The target is a cell division protein from Bacteroidota, possibly a single domain of it.

Target sequence: MPKIVLHTKVNAPLEVVFDLARSIDLHQDSLQHTKEKAIAGRTTGLVEEGETVTWEAVHFGIKQQLTSLITDVRPHQFFADELVSGAFKHFRHEHHFSSQEDGSTLMKDIFDYDSPLGWLGHLADFLFLEKYMTRLLEQRNHFLKQTAEDGSWKELPGM

Starting binder sequence: MTREEIERARAEADRLQEEIFDERDRYGARDLAEVDPRAARRVERKSARIRRLLRRIQAALRQ

Here is the predicted structure of the unmutated complex.
């Protein structure tokens, strides 16, 4: 099954990048084109260990829901979210953070998933889906980078 | 569908996916329907086409 790995250099302090990655509001703002919305669980602010979020989004004109659990939070270093229910048989998204010598932050995302369920499972061309998911994660990370670097993160709830 | 037709349909779906992301990259995270309604309509038509292509491929592979 696909494993997507992304590296993003963000010219902002570690603490800001870590908090932005946990922000419900940033995530929704980063993927507005999918109508991404937290509809249950924590629906605003910064996610904490043990919390769930139910996401609703439109992909290729089809509404999908997914509930994830925030696991294994290590402040300013790492956190993960794992599938509770939704469009996949399994997924785990790891978020890794480290400071760079120039004061920037290196953010690493590891997204590992298995067998989509529902209509996505019936239409799964693994290369097509992997490319799509990679592009969505890239869009989210680019938005995070811009928000961190231009100072607009200060306006987000919980920041 | 022949094997060749399936491969062409997959290639078309991939191409349409790239075109959708290219449209969205111009506006970052923003909702296309709000900032460029014509682009939003193009994206919707391409999404519908992708769905049809994938359904045809799925049906063919089940046989």
């Amino acid at each position: 099954m696909p494993k997507i790995v992304l590296h993003t250099k963000v010219n902002a302090p570690l603490e800001v990048v870590f908090d932005l990655a946990r922000s419900i509001d940033l995530h929704q703002d980063s993927l507005q084109h999918t109508k991404e919305k937290a509809i249950a669980g924590r629906t605003t602010g910064l996610v904490e260990e043990g919390e769930t979020v139910t996401w609703e989004a439109v992909h290729f004109g089809i509404k999908q829901q997914l509930t994830s659990l925030i696991t294994d939070v290590r402040p300013h270093q790492f956190f993960a979210d794992e599938l509770v229910s939704g469009a996949f048989k399994h997924f785990r998204h790891e978020h890794h953070f480290s400071s760079q010598e120039d004061g920037s932050t290196l953010m690493k995302d590891i997204f590992d998933y298995d067998s989509p369920l529902g209509w996505l499972g019936h239409l799964a061309d693994f290369l097509f889906l992997e490319k799509y998911m990679t592009r969505l994660l890239e869009q989210r990370n680019h938005f995070l980078k811009q928000t961190a670097e231009d100072g607009s993160w200060k306006e987000l709830p919980g920041m | 569908m022949t094997r060749e037709e399936i491969e062409r349909a997959r290639a078309e779906a991939d191409r349409l996916q790239e075109e959708i992301f290219d449209e969205r990259d111009r506006y970052g995270a923003r909702d296309l329907a709000e900032v460029d309604p014509r682009a939003a309509r193009r994206v919707e038509r391409k999404s519908a086409r992708i769905r049809r292509l994938l359904r045809r491929i799925q049906a063919a592979l089940r046989q």

All structures and binding effects described here, however plausible, are computed predictions and have not been measured.

## Round 1: Q58N

Our model suggests that Q58N has little effect on recognition of the target. In the binder's second helix, Q58 rests against target H122 and hydrogen-bonds to its backbone. The shorter asparagine gives up both contacts and touches target A124 instead, apparently an even trade. The starting design remains the baseline.

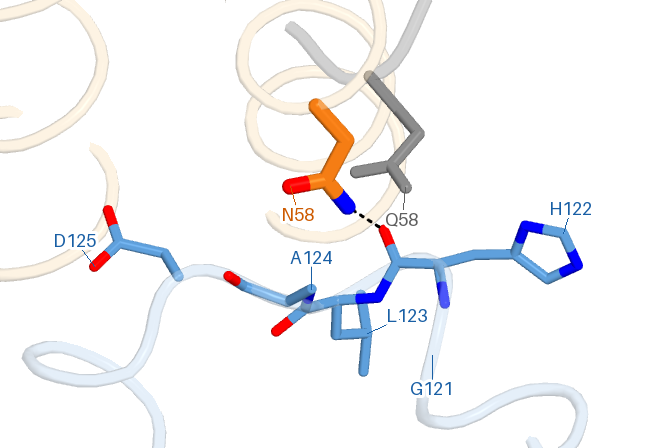
Q58N beside target H122 and A124, with the old side chain in gray, the new one in orange and target residues in blue. Here and below, any dashes link polar atoms that lie close in one sampled model; only those that persist from model to model count as bonds in the text.

## Round 2: R55H

With R55H, the binder is expected to bind about as tightly as the baseline. Neither arginine nor histidine makes lasting contact with the target from this second-helix position, which probably explains the indifference. The edit is not kept.

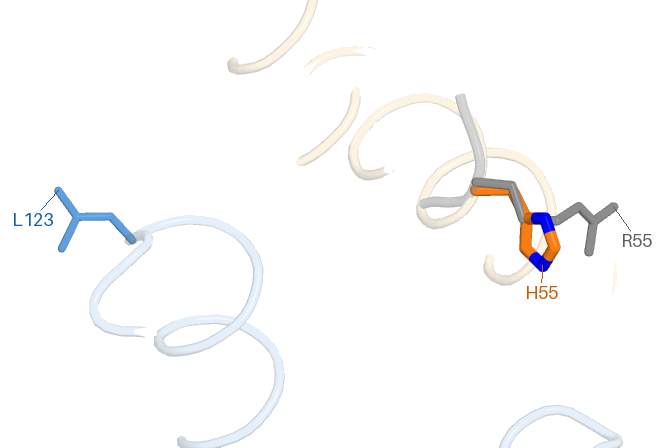
R55H, shown with target L123.

## Round 3: R24E

All told, the R24E variant is predicted to bind the target no differently. In the binder's first helix, R24 lies against target H33 and hydrogen-bonds to it. Glutamate keeps the packing without the bond, while target K131 switches its salt bridge from binder E18 to D14. Neither that hydrogen bond nor the positive charge seems essential. The baseline stands.

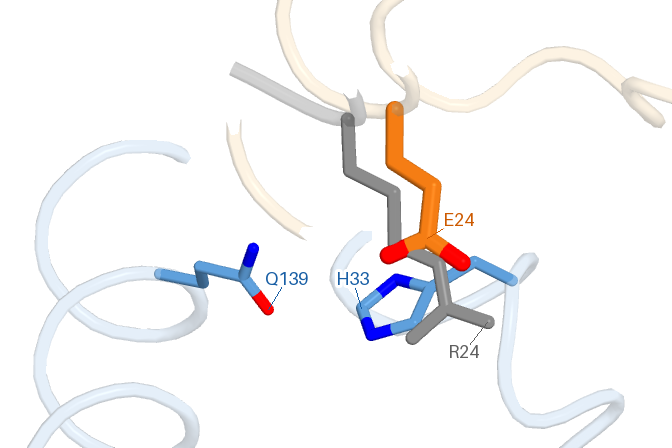
R24E, shown with target H33 and Q139.

## Round 4: D31N

Our model suggests that D31N leaves recognition essentially unchanged, and it is not adopted. In the binder's loop, neutral asparagine loses the salt bridge to target K35 but preserves a backbone hydrogen bond to target Q32. Target K131 again trades binder E18 for D14. The K35 bridge appears to contribute little, as is common for ion pairs exposed to water.

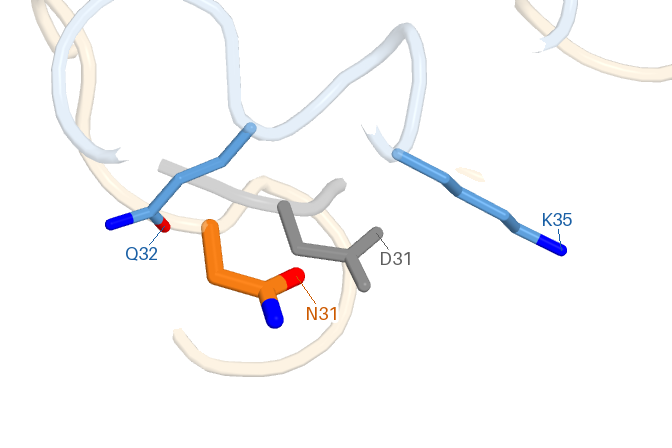
D31N, shown with target Q32 and K35.

## Round 5: F21N

With F21N, the binder is expected to bind less tightly. F21, in the first helix, nestles against target Y132, R135, L136 and Q139. A small polar amide is a poor substitute for a broad nonpolar ring on such a surface, and the variant has no reliably predicted binding position. F21 stays.

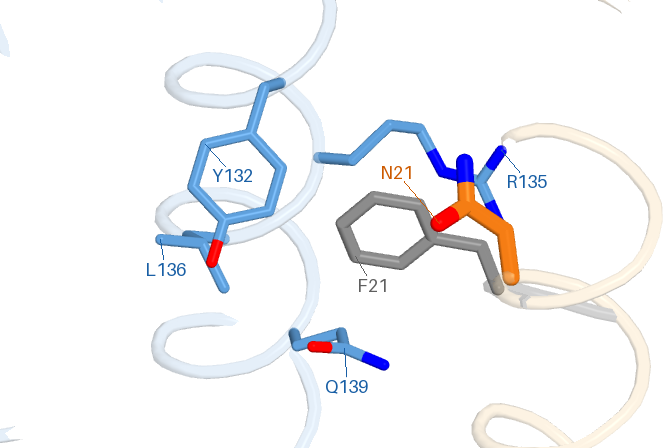
F21N laid onto the baseline's pose, with target Y132, R135, L136 and Q139.

## Round 6: F21I

All told, the F21I variant is predicted to bind more weakly, and it is set aside. Isoleucine is hydrophobic, yet this variant cannot be placed on the target with confidence either. The patch around target Y132 and L136 seems to need the reach and flat face of the ring as well as its nonpolar character.

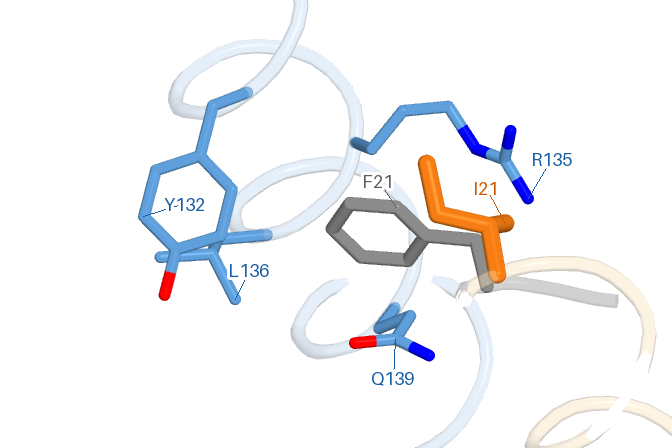
F21I laid onto the baseline's pose, with target Y132, R135, L136 and Q139.

## Round 7: Q58D

Our model suggests that Q58D enhances recognition of the target. Aspartate keeps the packing against target H122 and hydrogen-bonds to the histidine, where glutamine bonded to its backbone. Elsewhere, the backbone of binder G28 gains a hydrogen bond to target Q139, and binder E18 parts from target K131. Since the similarly sized asparagine brought no gain, the carboxylate is the likely advantage. This variant becomes the baseline.

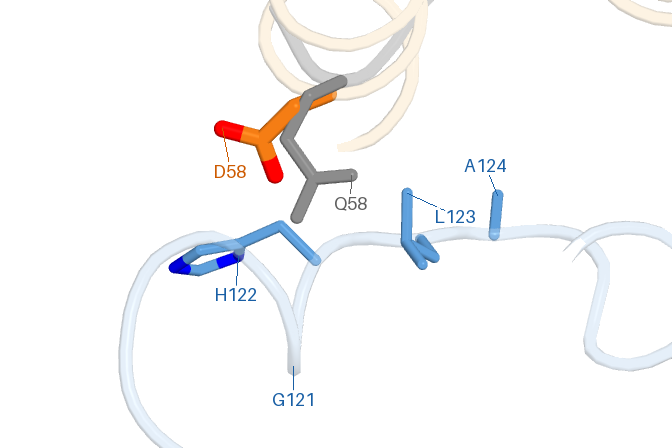
Q58D, shown with target G121, H122, L123 and A124.

## Round 8: R24K

With R24K, the binder is expected to bind far less tightly, so the edit is dropped. Lysine preserves the charge of the arginine that met target H33, but no credible complex emerges. The contacts do not explain so large a loss, given that glutamate was tolerated here in the starting design.

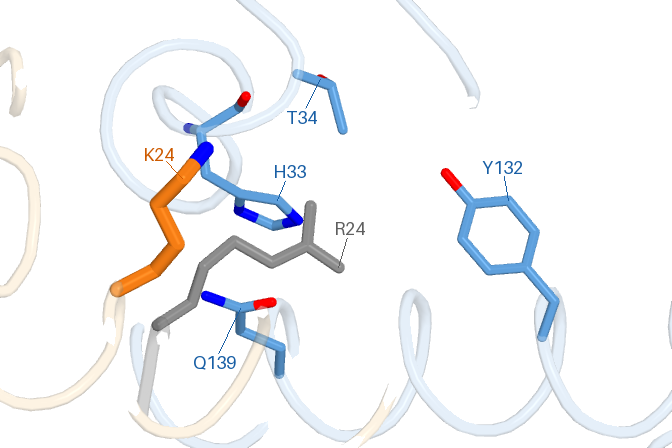
R24K, shown with target H33, T34, Y132 and Q139.

## Round 9: F21P

All told, the F21P variant is predicted to bind much more weakly. It removes the ring that covers target Y132, R135 and L136, and the binder's placement becomes uncertain. Proline also lacks the backbone NH that a helix relies on, so it may distort the first helix as well. The baseline keeps F21.

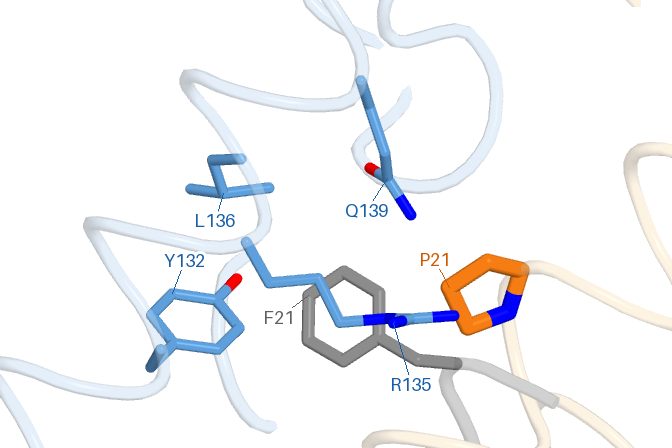
F21P, shown with target Y132, R135, L136 and Q139.

## Round 10: L61F

Our model suggests that L61F hinders recognition, and it is not retained. L61, near the end of the binder's second helix, has no persistent target contact in the baseline, yet phenylalanine leaves the binding arrangement in doubt. Crowding by the larger ring is possible, but the contacts offer no explanation.

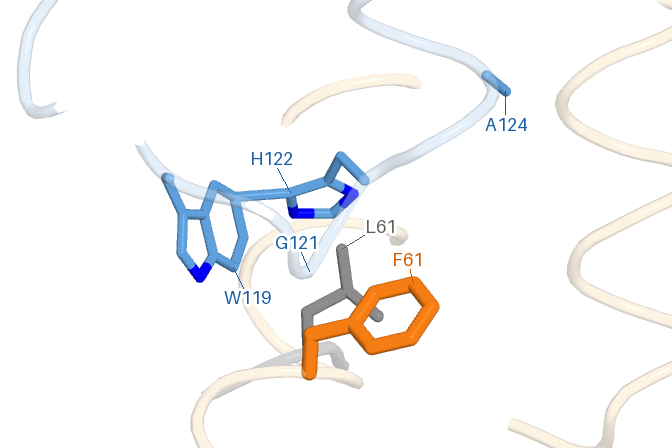
L61F, shown with target W119, G121, H122 and A124.

## Round 11: R51E

With R51E, the binder is expected to bind far less tightly. From the second helix, R51 hydrogen-bonds to the backbone of target F60 and lies along target F60 and I62. Glutamate is shorter and cannot donate a hydrogen bond to a backbone carbonyl, which may be why no dependable pose is found. R51 stays.

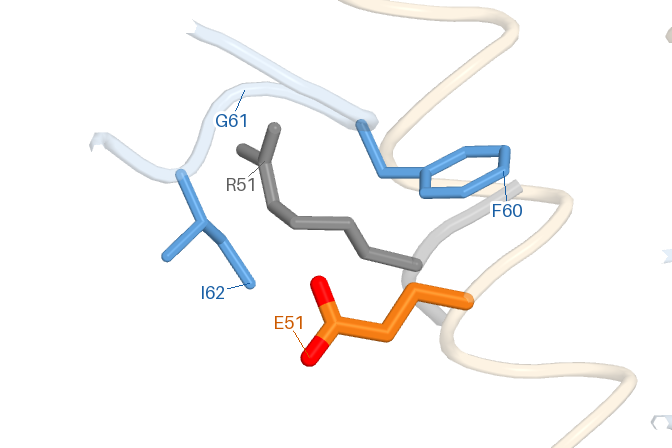
R51E, shown with target F60, G61 and I62.

## Round 12: R24F

All told, the R24F variant is predicted to bind much more strongly. Phenylalanine gives up arginine's hydrogen bond to target H33 but still packs against that residue, and nearby binder I20 now reaches target F60. A rigid aromatic face plausibly suits the histidine ring better than the flexible, charged side chains tried here. The edit joins Q58D in the baseline.

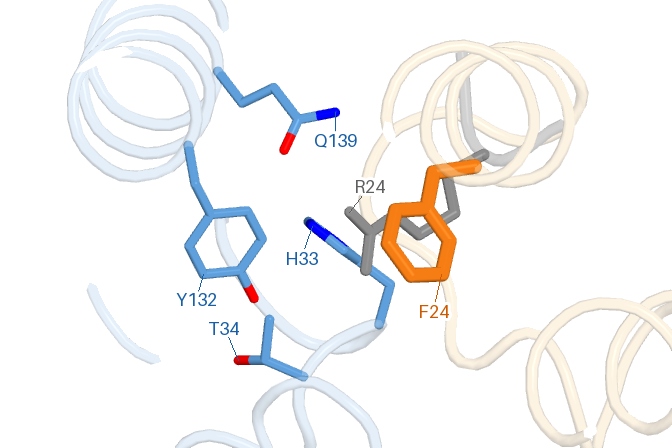
R24F, shown with target H33, T34, Y132 and Q139.

## Round 13: F24W

Our model suggests that F24W enhances recognition of the target. The larger indole keeps the contact with target H33 and extends to T34 and Y132, the tyrosine that binder F21 also touches. This wider coverage seems to outweigh two losses: the packing of binder R10 on target D125 and of binder R51 on target W119. W24 is carried forward.

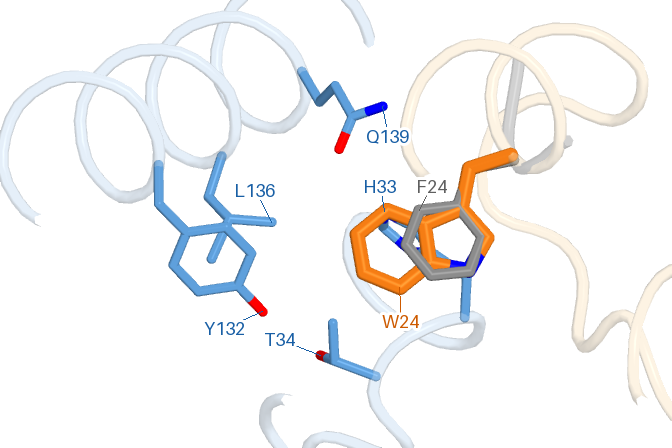
F24W, shown with target H33, T34, Y132, L136 and Q139.

## Round 14: R30E

With R30E, the binder is expected to bind less tightly, and the baseline is unchanged. Both arginine and glutamate only graze target Q32 and H33 from this loop position, so direct contacts do not account for the decline. The charge reversal might alter longer-range electrostatics or the shape of the loop.

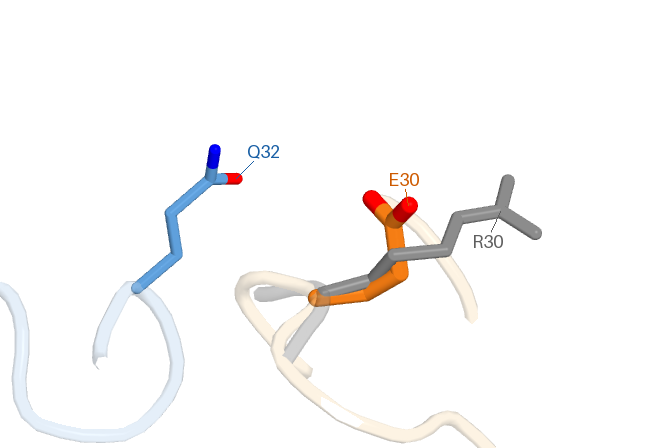
R30E, shown with target Q32.

## Round 15: A33V

All told, the A33V variant is predicted to bind about as well as the baseline. Like alanine, valine merely brushes target K35 from the binder's loop, although binder D31 now packs against that lysine. The added bulk seems to find little to cover, and the edit is left behind.

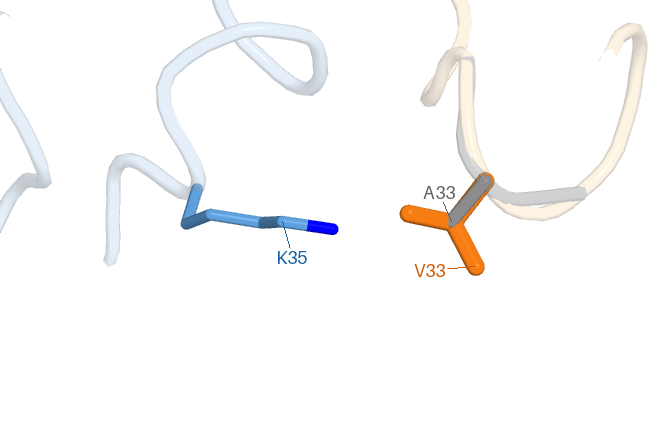
A33V, shown with target K35.

## Round 16: I50D

Our model suggests that I50D severely hinders recognition. I50, in the second helix, sits against two target rings, F60 and F128. Aspartate would have to shed water in this nonpolar setting with no charged partner to compensate, a likely reason the variant finds no convincing position on the target. I50 stays.

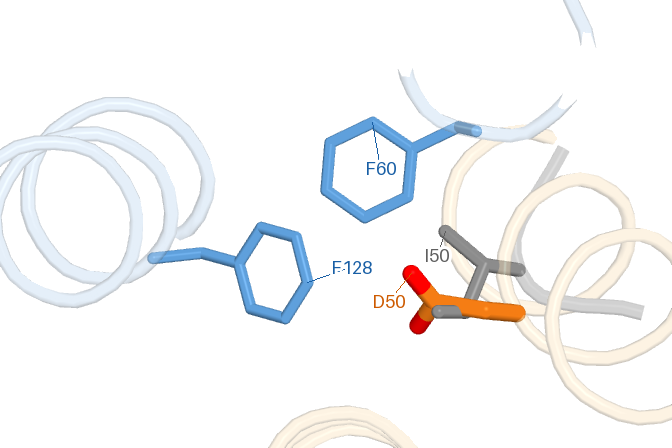
I50D, shown with target F60 and F128.

## Round 17: W24A

With W24A, the binder is expected to bind far less tightly. Alanine still touches target H33 but cannot reach T34 or Y132, and the binder shifts. Binder Q17 loses its hydrogen bonds to the backbone of target F128 and Y132, and binder I20 leaves target F60. New contacts, including binder F21 against target H33, do not make up the difference. The indole apparently helps seat the whole first helix, and it is retained.

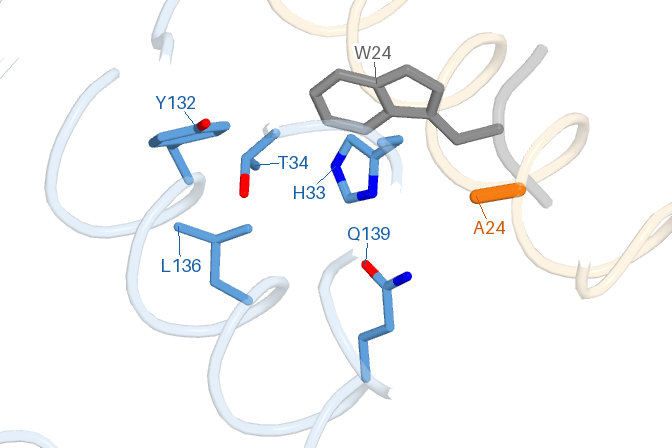
W24A, shown with target H33, T34, Y132, L136 and Q139.

## Round 18: L54I

All told, the L54I variant is predicted to bind no differently. Leucine at this second-helix position touches target W119 and L123, whereas isoleucine keeps W119 and exchanges L123 for F128. This hydrophobic patch seems to accept either shape, and the baseline keeps leucine.

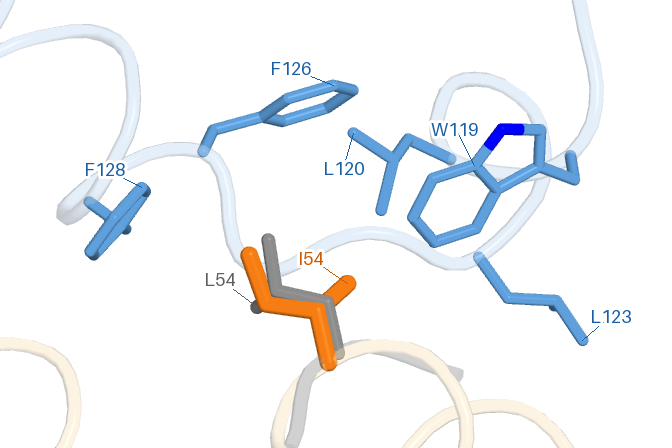
L54I, shown with target W119, L120, L123, F126 and F128.

## Round 19: Q17E

Our model suggests that Q17E hinders recognition. In the first helix, Q17 packs against target F128 and Y132 and hydrogen-bonds to the backbone of both. Glutamate retains the packing and the Y132 bond and also touches target K131, but it loses the F128 bond. The likely cause is that glutamine's amide can both donate and accept hydrogen bonds, while a carboxylate only accepts. Q17 stays.

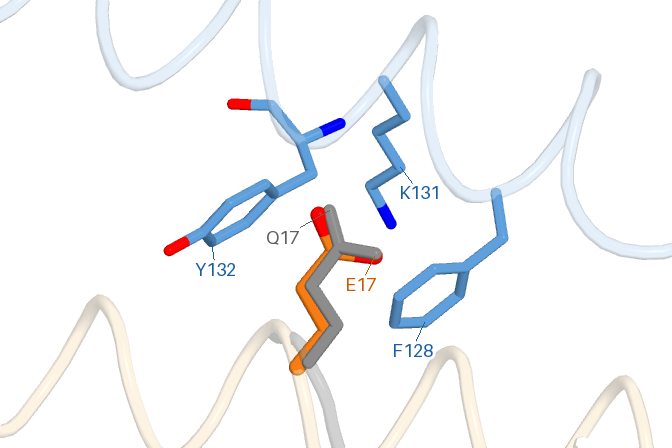
Q17E, shown with target F128, K131 and Y132.

## The final design

The best design is the baseline reached in round 13. It differs from the start by Q58D and R24W, the latter by way of phenylalanine, and is predicted to bind much more strongly, with a confidently modelled interface.

Final binder sequence: MTREEIERARAEADRLQEEIFDEWDRYGARDLAEVDPRAARRVERKSARIRRLLRRIDAALRQ

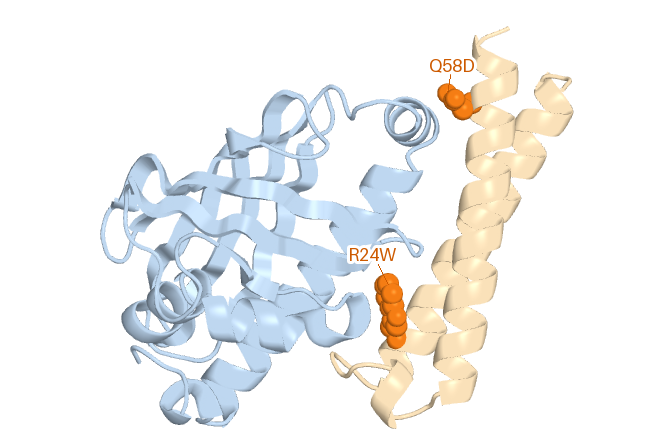
The final complex, with the target in pale blue, the binder in pale orange and the side chains that differ from the start as orange spheres.

## What the target wants

On the binder's first helix, the predictions favor two aromatic anchors: phenylalanine at 21 against target Y132, R135, L136 and Q139, and a large ring at 24, preferably tryptophan, across target H33, T34 and Y132. Glutamine at 17 ties this helix to the target's backbone.

On the second helix, they favor a nonpolar side chain at 50 against target F60 and F128, arginine at 51 to bond with the backbone of target F60, leucine or isoleucine at 54, and aspartate at 58 beside target H122. Binder positions 31, 33 and 55 appear tolerant, though each was tested with only one edit.

The predictions argue against replacing the ring at 21, placing alanine or lysine at 24, and introducing acidic residues at 17, 50 or 51. They also disfavor glutamate at 30 and phenylalanine at 61, a reminder that a position with little direct contact is not always free to change.